Side-chain replacements in a minibinder against a response regulator

The target was a response regulator from Alphaproteobacteria, or possibly one domain of it.

Target sequence: MTDVLSGRRILVVEDESLVAMLLETVLGDMGCDVVGPVSNIGDGLSAVAGEAALDAALLDVNVAGQEVFPIAEALQARGVPFVFSTGYGESGLPEHWRGHPTVQKPFTDTAIRDALMVAMDIRTA

Starting binder sequence: SEEREIMLSALRILIRSLKERGITRKSPEYEAIADRYLGQLKKLFPAYAEEAEAIFERRARENLN

Modelled complex:
């Protein structure tokens, strides 16, 4: 069964290794190609600058004790859609990111797919 | 539930990762690595934390000898 996201290249920014491995499996089952995963802001910025083709990104809001927003700004400047991922019990986004597509952990396949489709402006038939 | 199924997938990935690395319950690093990964899993699926721990312990006994 072909997923609507099949063939899409998705950057994953996530510093917890089990969560990163789970995301690789979930996105891989959708037929996506995972870029990274990267576990810190510097590697994320390098990936955004260096990858010729990115279809979207999934960004953990707090990465290795730092906020992910420099990567979000770089993606926005490049026109690459993205989704924030927030931890259990974490606060919402800063005001200028409020309303941006977001998945709260614990996430499901459906939640990740739906959020990416919204961010990428993909409609279901 | 879909959340529980994702939790079970995470457990399979965890056990597989340890097995591929050659880590067994007798490995000197086992307790530290198992505690770290199980901690990440319980934080990710707090509603299933006790079940996840029980399933992990059983599957580790079965698979990481």
């Amino acid at each position: 069964m072909t997923d609507v996201l099949s063939g899409r290249r998705i950057l994953v920014v996530e510093d917890e290794s089990l969560v990163a491995m789970l995301l690789e499996t979930v996105l891989g089952d959708m037929g996506c190609d995972v870029v990274g995963p990267v576990s810190n802001i510097g590697d994320g910025l390098s990936a955004v600058a260096g990858e010729a083709a990115l279809d979207a990104a999934l960004l953990d809001v707090n990465v290795a004790g730092q906020e992910v927003f420099p990567i979000a700004e770089a993606l926005q400047a490049r026109g690459v859609p993205f989704v924030f991922s927030t931890g259990y019990g974490e606060s919402g986004l800063p005001e200028h990111w409020r309303g941006h597509p977001t998945v709260q952990k614990p996430f499901t396949d459906t939640a990740i797919r739906d959020a990416l489709m919204v961010a990428m402006d993909i409609r279901t038939a | 539930s879909e959340e529980r199924e994702i939790m079970l997938s995470a457990l399979r990935i965890l056990i597989r990762s340890l097995k591929e690395r050659g880590i067994t319950r007798k490995s000197p690093e086992y307790e530290a690595i198992a505690d770290r990964y199980l901690g990440q899993l319980k934080k990710l699926f707090p509603a299933y934390a006790e079940e996840a721990e029980a399933i992990f312990e059983r599957r580790a006994r079965e698979n990481l000898n």

All structures and binding outcomes described here were predicted by computation, and none was measured in an experiment.

The first round made the replacement Q40T in the binder's second helix, and predicted binding was much weaker than for the starting design. Q40 had rested against target E16 and L18 and formed a hydrogen bond to the L18 backbone. Threonine is shorter and branches close to the main chain, so it probably could not reach that partner, although the variant could not be placed reliably on the target. The starting design remained the parent, the best design so far.

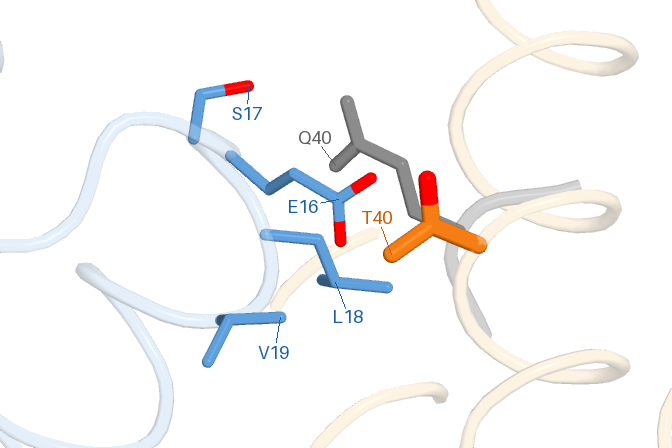
Q40T is overlaid on the parent's pose, with the old side chain in gray, the new one in orange and target E16, S17, L18 and V19 in blue. Throughout, dashed lines are the polar contacts of just the one model drawn; the text counts only contacts that most of the models share.

In round two, E2K in the binder's first helix decreased predicted affinity. E2 had touched target T108 and made hydrogen bonds to T110, including its backbone, while lying near the like-charged D109. Lysine might seem a better neighbor for an aspartate, but it cannot accept hydrogen bonds as glutamate does. With no dependable model of this complex, the cause stayed uncertain, and the parent was unchanged.

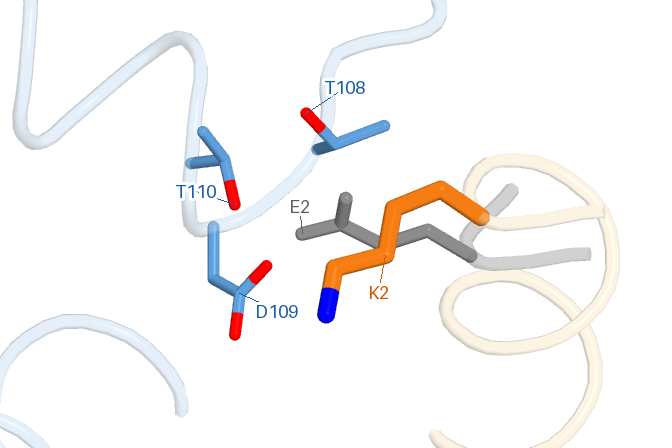
E2K is shown with target T108, D109 and T110.

Round three tried S9R in the first helix, and predicted binding was stronger. S9 had made no consistent contact with the target, whereas R9 formed a salt bridge with target D109. The long, positively charged side chain apparently spanned a gap that serine could not, reaching an acidic part of the surface. This variant became the parent.

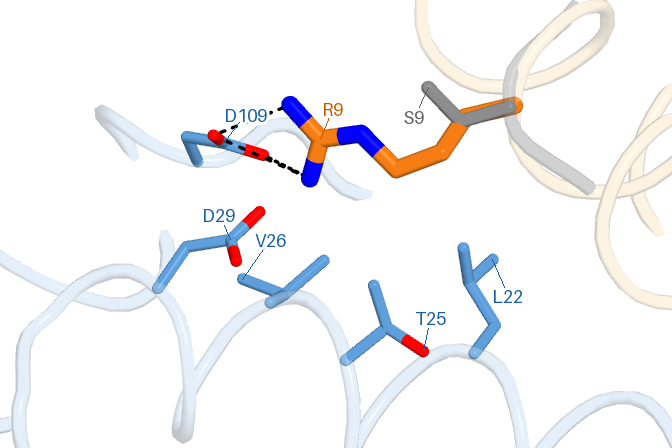
S9R appears beside target L22, T25, V26, D29 and D109.

The fourth variant, L14Y in the first helix, was expected to be a much weaker binder and was dropped. L14 had only grazed target L18, and with tyrosine no trustworthy bound arrangement emerged. A light contact need not mean spare room, and the large ring may have crowded the interface or the binder's own helices.

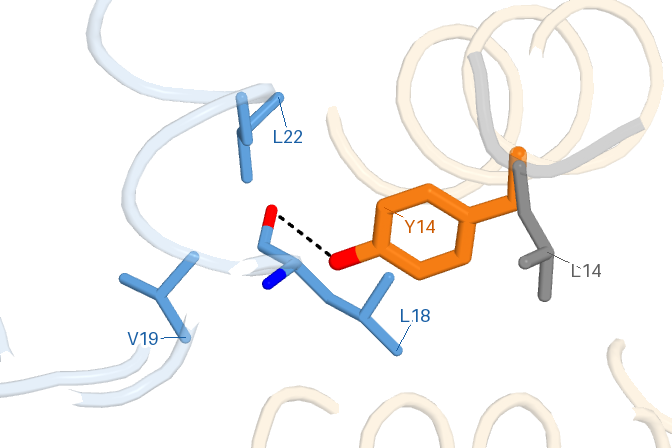
L14Y is drawn with target L18, V19 and L22.

L41F, in the second helix, was predicted to impair binding in round five. Both leucine and phenylalanine lay against target L18. Elsewhere, binder Y37 gained contact with target L18 and binder L44 with target V19, while binder S17 lost target M21. The ring may have shifted the fit between the surfaces in a way that the added contacts did not repay. Leucine stayed.

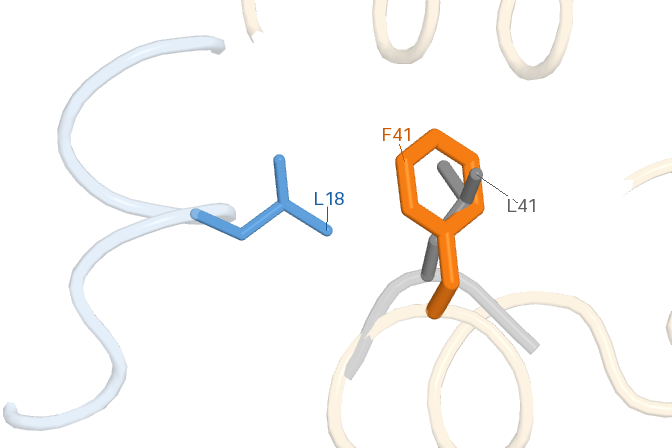
L41F is shown next to target L18.

Predicted affinity decreased in round six with K43M, also in the second helix. K43 had formed a salt bridge with target E16, whereas methionine merely brushed target Y88. Methionine keeps much of lysine's length and flexibility but has no charge, which pointed to the lost ion pair as the likely cost. The parent kept K43.

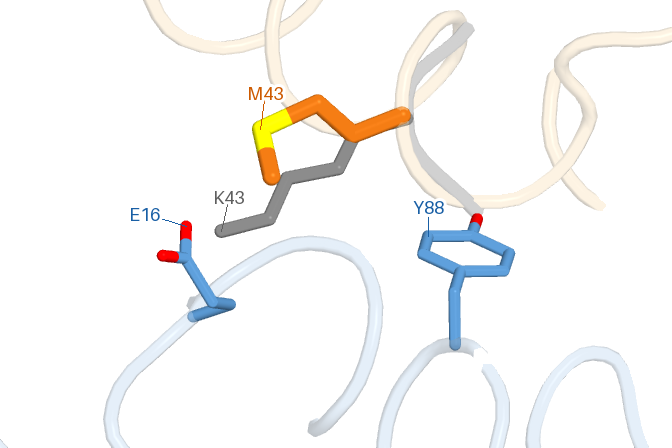
K43M appears with target E16 and Y88.

Round seven introduced E3R in the first helix, and predicted binding was weaker. Glutamate and arginine both sat against target P106, so the contacts did not explain the difference. The charge reversal was not carried forward.

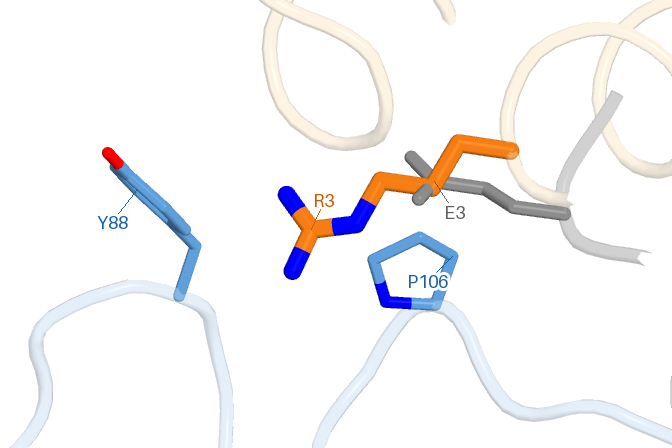
E3R is drawn alongside target Y88 and P106.

In round eight, L44F in the second helix was predicted to impair binding severely and was set aside. L44 had leaned on target K105, a residue whose long hydrocarbon stem can offer a surface to an aliphatic neighbor. The variant had no reliable placement on the target. A rigid aromatic ring may have been too bulky for the space that leucine occupied.

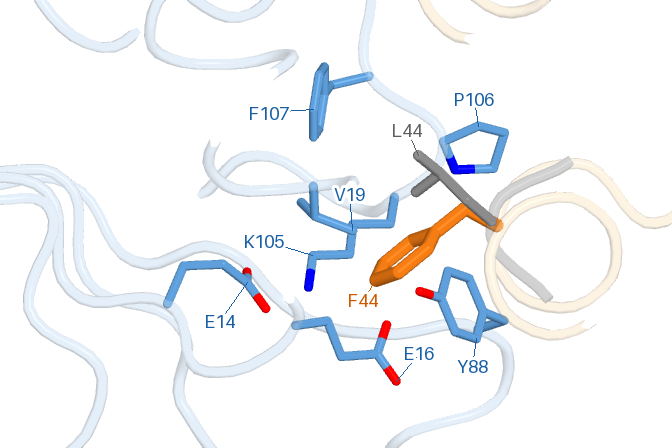
L44F is overlaid on the parent's pose among target E14, E16, V19, Y88, K105, P106 and F107.

With S17W in the binder's first helix, the ninth variant was expected to be a weaker binder. Tryptophan kept serine's contact with target M21, but binder Y37 exchanged target M21 for target S17, and binder E2 lost a hydrogen bond to target T110. The large indole seemed to disturb the fit both nearby and farther along the helix. Serine was retained.

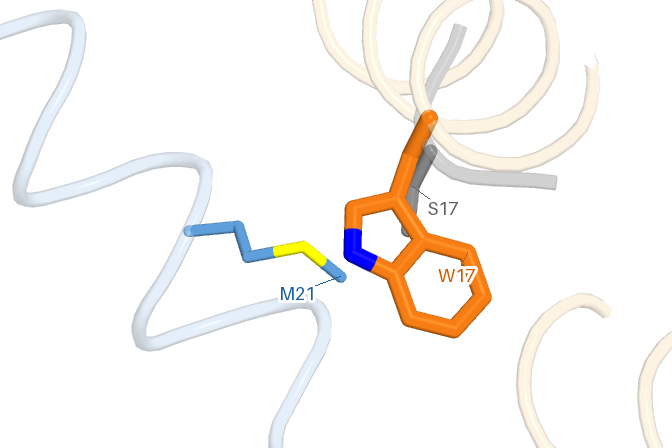
The binder's S17W replacement is shown with target M21.

Round ten tested E2A, and predicted affinity was essentially unchanged. In this parent, E2 contacted target T108 and made a hydrogen bond to T110, while alanine kept only a faint contact with T108. The glutamate's interactions thus appeared to bring little net benefit, and their loss alone was unlikely to explain the earlier result with lysine. The parent kept E2.

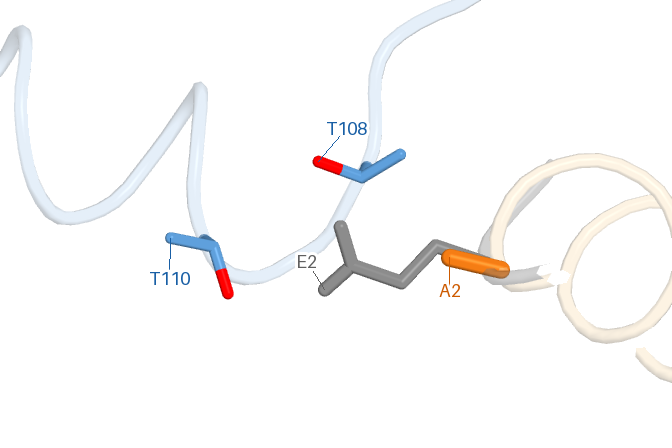
E2A appears beside target T108 and T110.

K43W made predicted binding weaker in round eleven. Tryptophan gave up the salt bridge with target E16 and settled against target G87 and K105. Binder Y37 also gained contact with target L18, and binder Q40 gained a hydrogen bond to E16. These additions apparently did not make up for the missing charge pair, a reading consistent with the methionine result. Lysine remained.

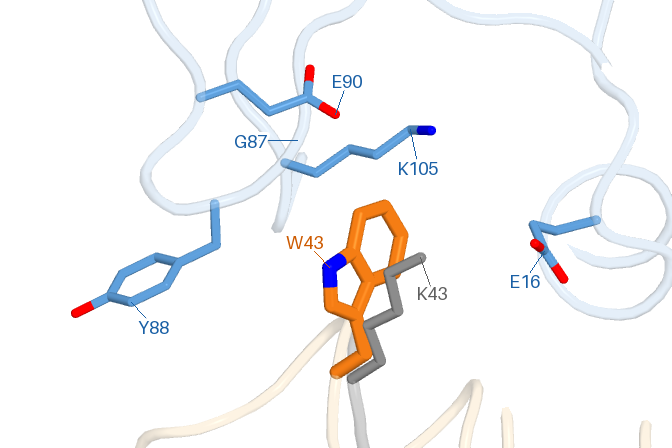
K43W is drawn with target E16, G87, Y88, E90 and K105.

In round twelve, L44V sharply decreased predicted affinity and was discarded. Where leucine had contacted target K105, valine contacted P106. Valine is also hydrophobic, but it is shorter, branches nearer the backbone and is less favorable in a helix. Together with the phenylalanine result, this suggested that the position needed a particular reach and shape as well as a nonpolar surface.

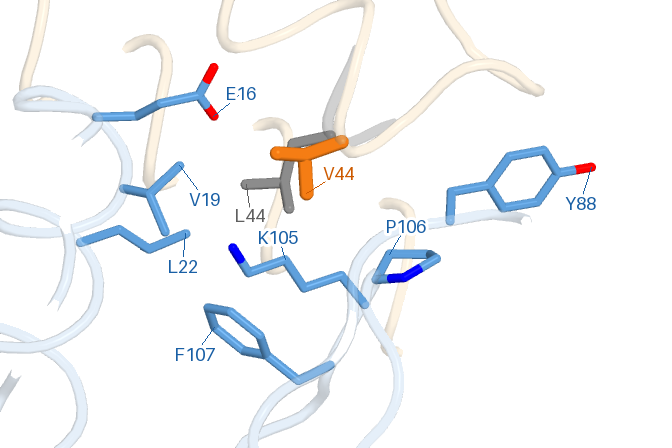
L44V is shown among target E16, V19, L22, Y88, K105, P106 and F107.

Round thirteen made I6L in the first helix, which was predicted to improve binding. I6 had contacted target L22 and T108, and leucine kept both while adding F107. The two side chains are isomers, so moving the branch outward probably let the same volume fit better between the target's helix and loop. The gain came even though binder E2 again lay near the like-charged target D109. The new parent carried I6L/S9R.

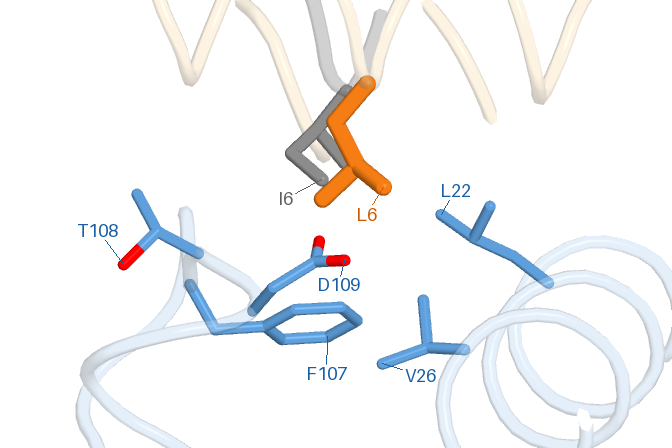
I6L appears with target L22, V26, F107, T108 and D109.

For L44Y, in round fourteen, predicted binding was far weaker. In this parent, L44 rested against target K105 and F107. The tyrosine variant was modelled in a different pose, with Y44 against target S17, A20 and M21 and hydrogen-bonded to E24. Those contacts belonged to another arrangement of the complex, perhaps because the original site could not accommodate the ring and its hydroxyl. The replacement was not kept.

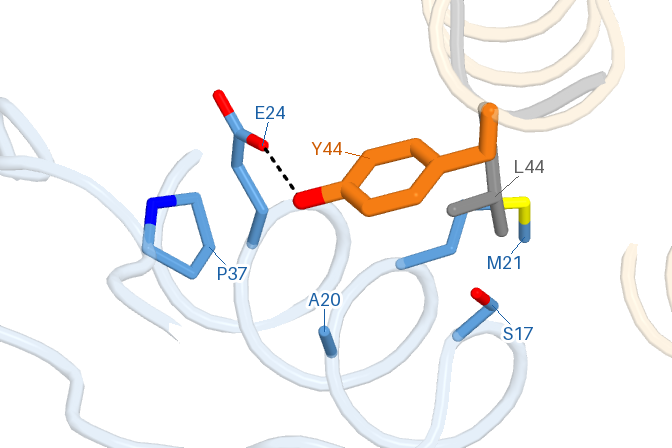
L44Y is shown with the parent overlaid on the variant's pose, beside target S17, A20, M21, E24 and P37.

L41A decreased predicted affinity in round fifteen. Leucine had sat snugly against target L18, which alanine's methyl group scarcely reached, probably leaving that hydrophobic side chain less well covered. Since the larger phenylalanine had also fared worse, leucine seemed to supply a suitable intermediate size, and it stayed in the parent.

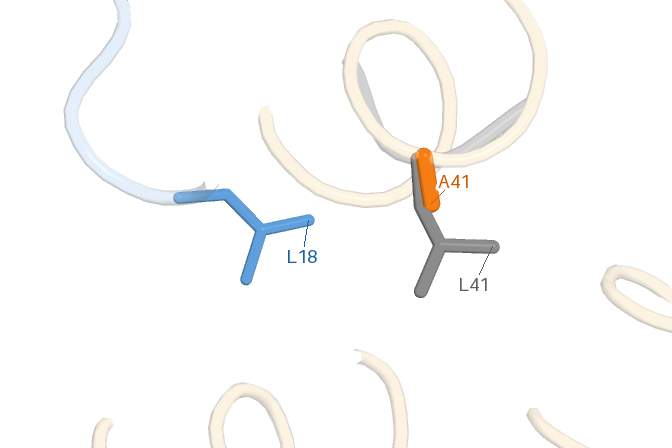
L41A is drawn next to target L18.

The sixteenth variant carried E2H and was expected to be a far weaker binder. Histidine kept the contact with target T108 but lost the hydrogen bonds to T110. Binder R9 also lost its salt bridge with target D109, while binder L44 gained contact with target V19. Because alanine had been tolerated, albeit in an earlier parent, the damage probably came from something histidine introduced, such as a disturbance of the nearby salt bridge. E2 was retained.

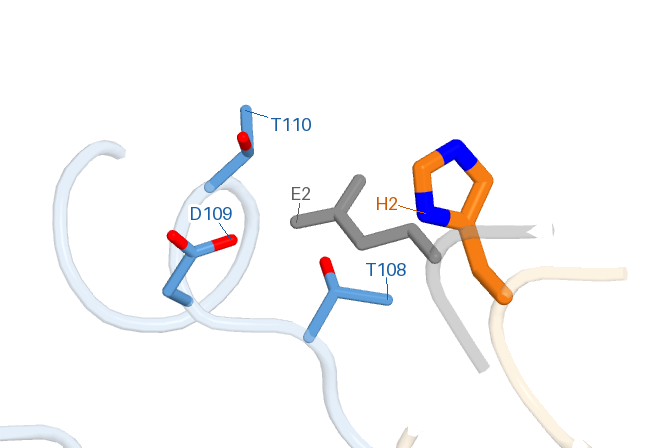
E2H appears alongside target T108, D109 and T110.

Round seventeen repeated L44F, now in the I6L/S9R parent, and predicted affinity decreased greatly. This time the complex could be interpreted. Phenylalanine kept leucine's contacts with target K105 and F107 and added V19 and P106, but binder S17 lost target M21 and binder P46 lost target Y88. The ring may have wedged into its site at the expense of the wider interface, so touching more residues was no sign of a better fit. Leucine stayed.

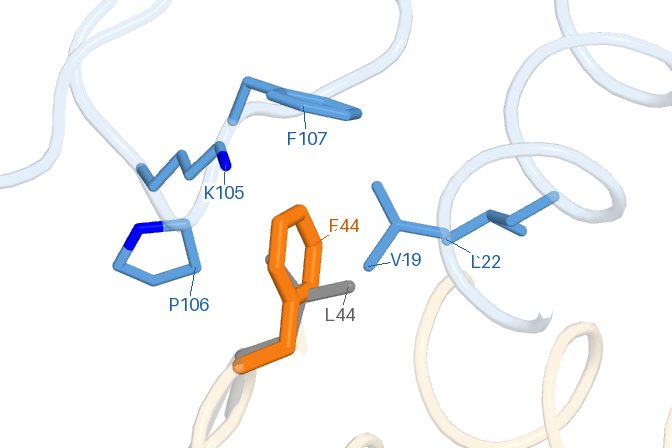
L44F is shown with target V19, L22, K105, P106 and F107.

In round eighteen, L14A in the first helix increased predicted affinity. Leucine had made only a glancing contact with target L18, yet the smaller alanine fitted against it, and binder I13 and Y37 gained contact with L18 too. Removing bulk probably let L18 settle more closely between the binder's helices, which would also account for the poor result with tyrosine. The parent became I6L/S9R/L14A.

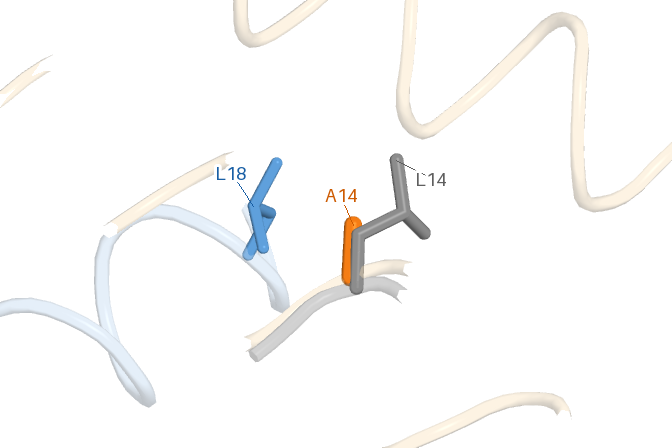
L14A is drawn beside target L18.

L41P was predicted to impair binding severely in round nineteen and was not carried forward. L41 had covered part of target L18, and no convincing complex was obtained with proline. Proline lacks the backbone amide hydrogen needed within a helix, so it probably distorted the second helix as well as removing leucine's hydrophobic reach.

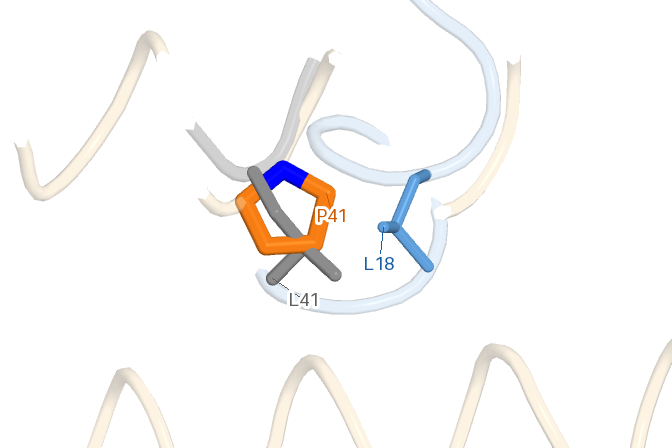
L41P appears with target L18.

The best design of the series was therefore I6L/S9R/L14A, which was expected to be a much stronger binder than the starting design. Its interface was modelled with confidence, and in it binder R9 formed salt bridges with both D29 and D109 of the target.

Best binder sequence: SEERELMLRALRIAIRSLKERGITRKSPEYEAIADRYLGQLKKLFPAYAEEAEAIFERRARENLN

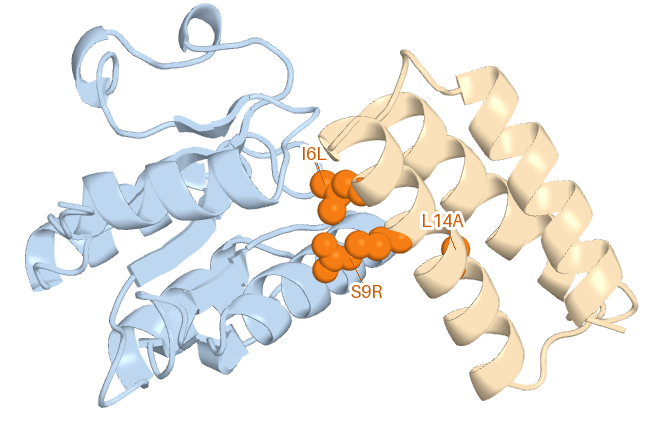
The whole complex is shown with the target in pale blue, the binder in pale orange and the side chains of I6L/S9R/L14A as orange spheres.

Against this target, the predictions favored a close hydrophobic fit around the helical surface bearing L18, M21 and L22. Binder I13, A14, Y37, Q40 and L41 surrounded target L18, with a small side chain preferred at position 14 and leucine at 41. Binder L6, A10, I13 and F45 covered target L22, although the last three were never varied. Leucines at binder positions 6 and 44 extended the interface to the target loop containing F107, and position 44 was especially intolerant of other shapes.

Around this core, the predictions favored long, positively charged side chains facing the target's acidic residues, with binder R9 opposite D29 and D109 and binder K43 opposite E16. They also favored glutamine at binder position 40, within reach of the target L18 backbone, while position 2 accepted either glutamate or alanine. The binder replacements they disfavored were aromatic rings at 14, 17, 41, 43 and 44, shorter side chains at 40, 41 and 44, loss of the charge at 43, lysine or histidine at 2, arginine at 3, and proline within the helix at 41.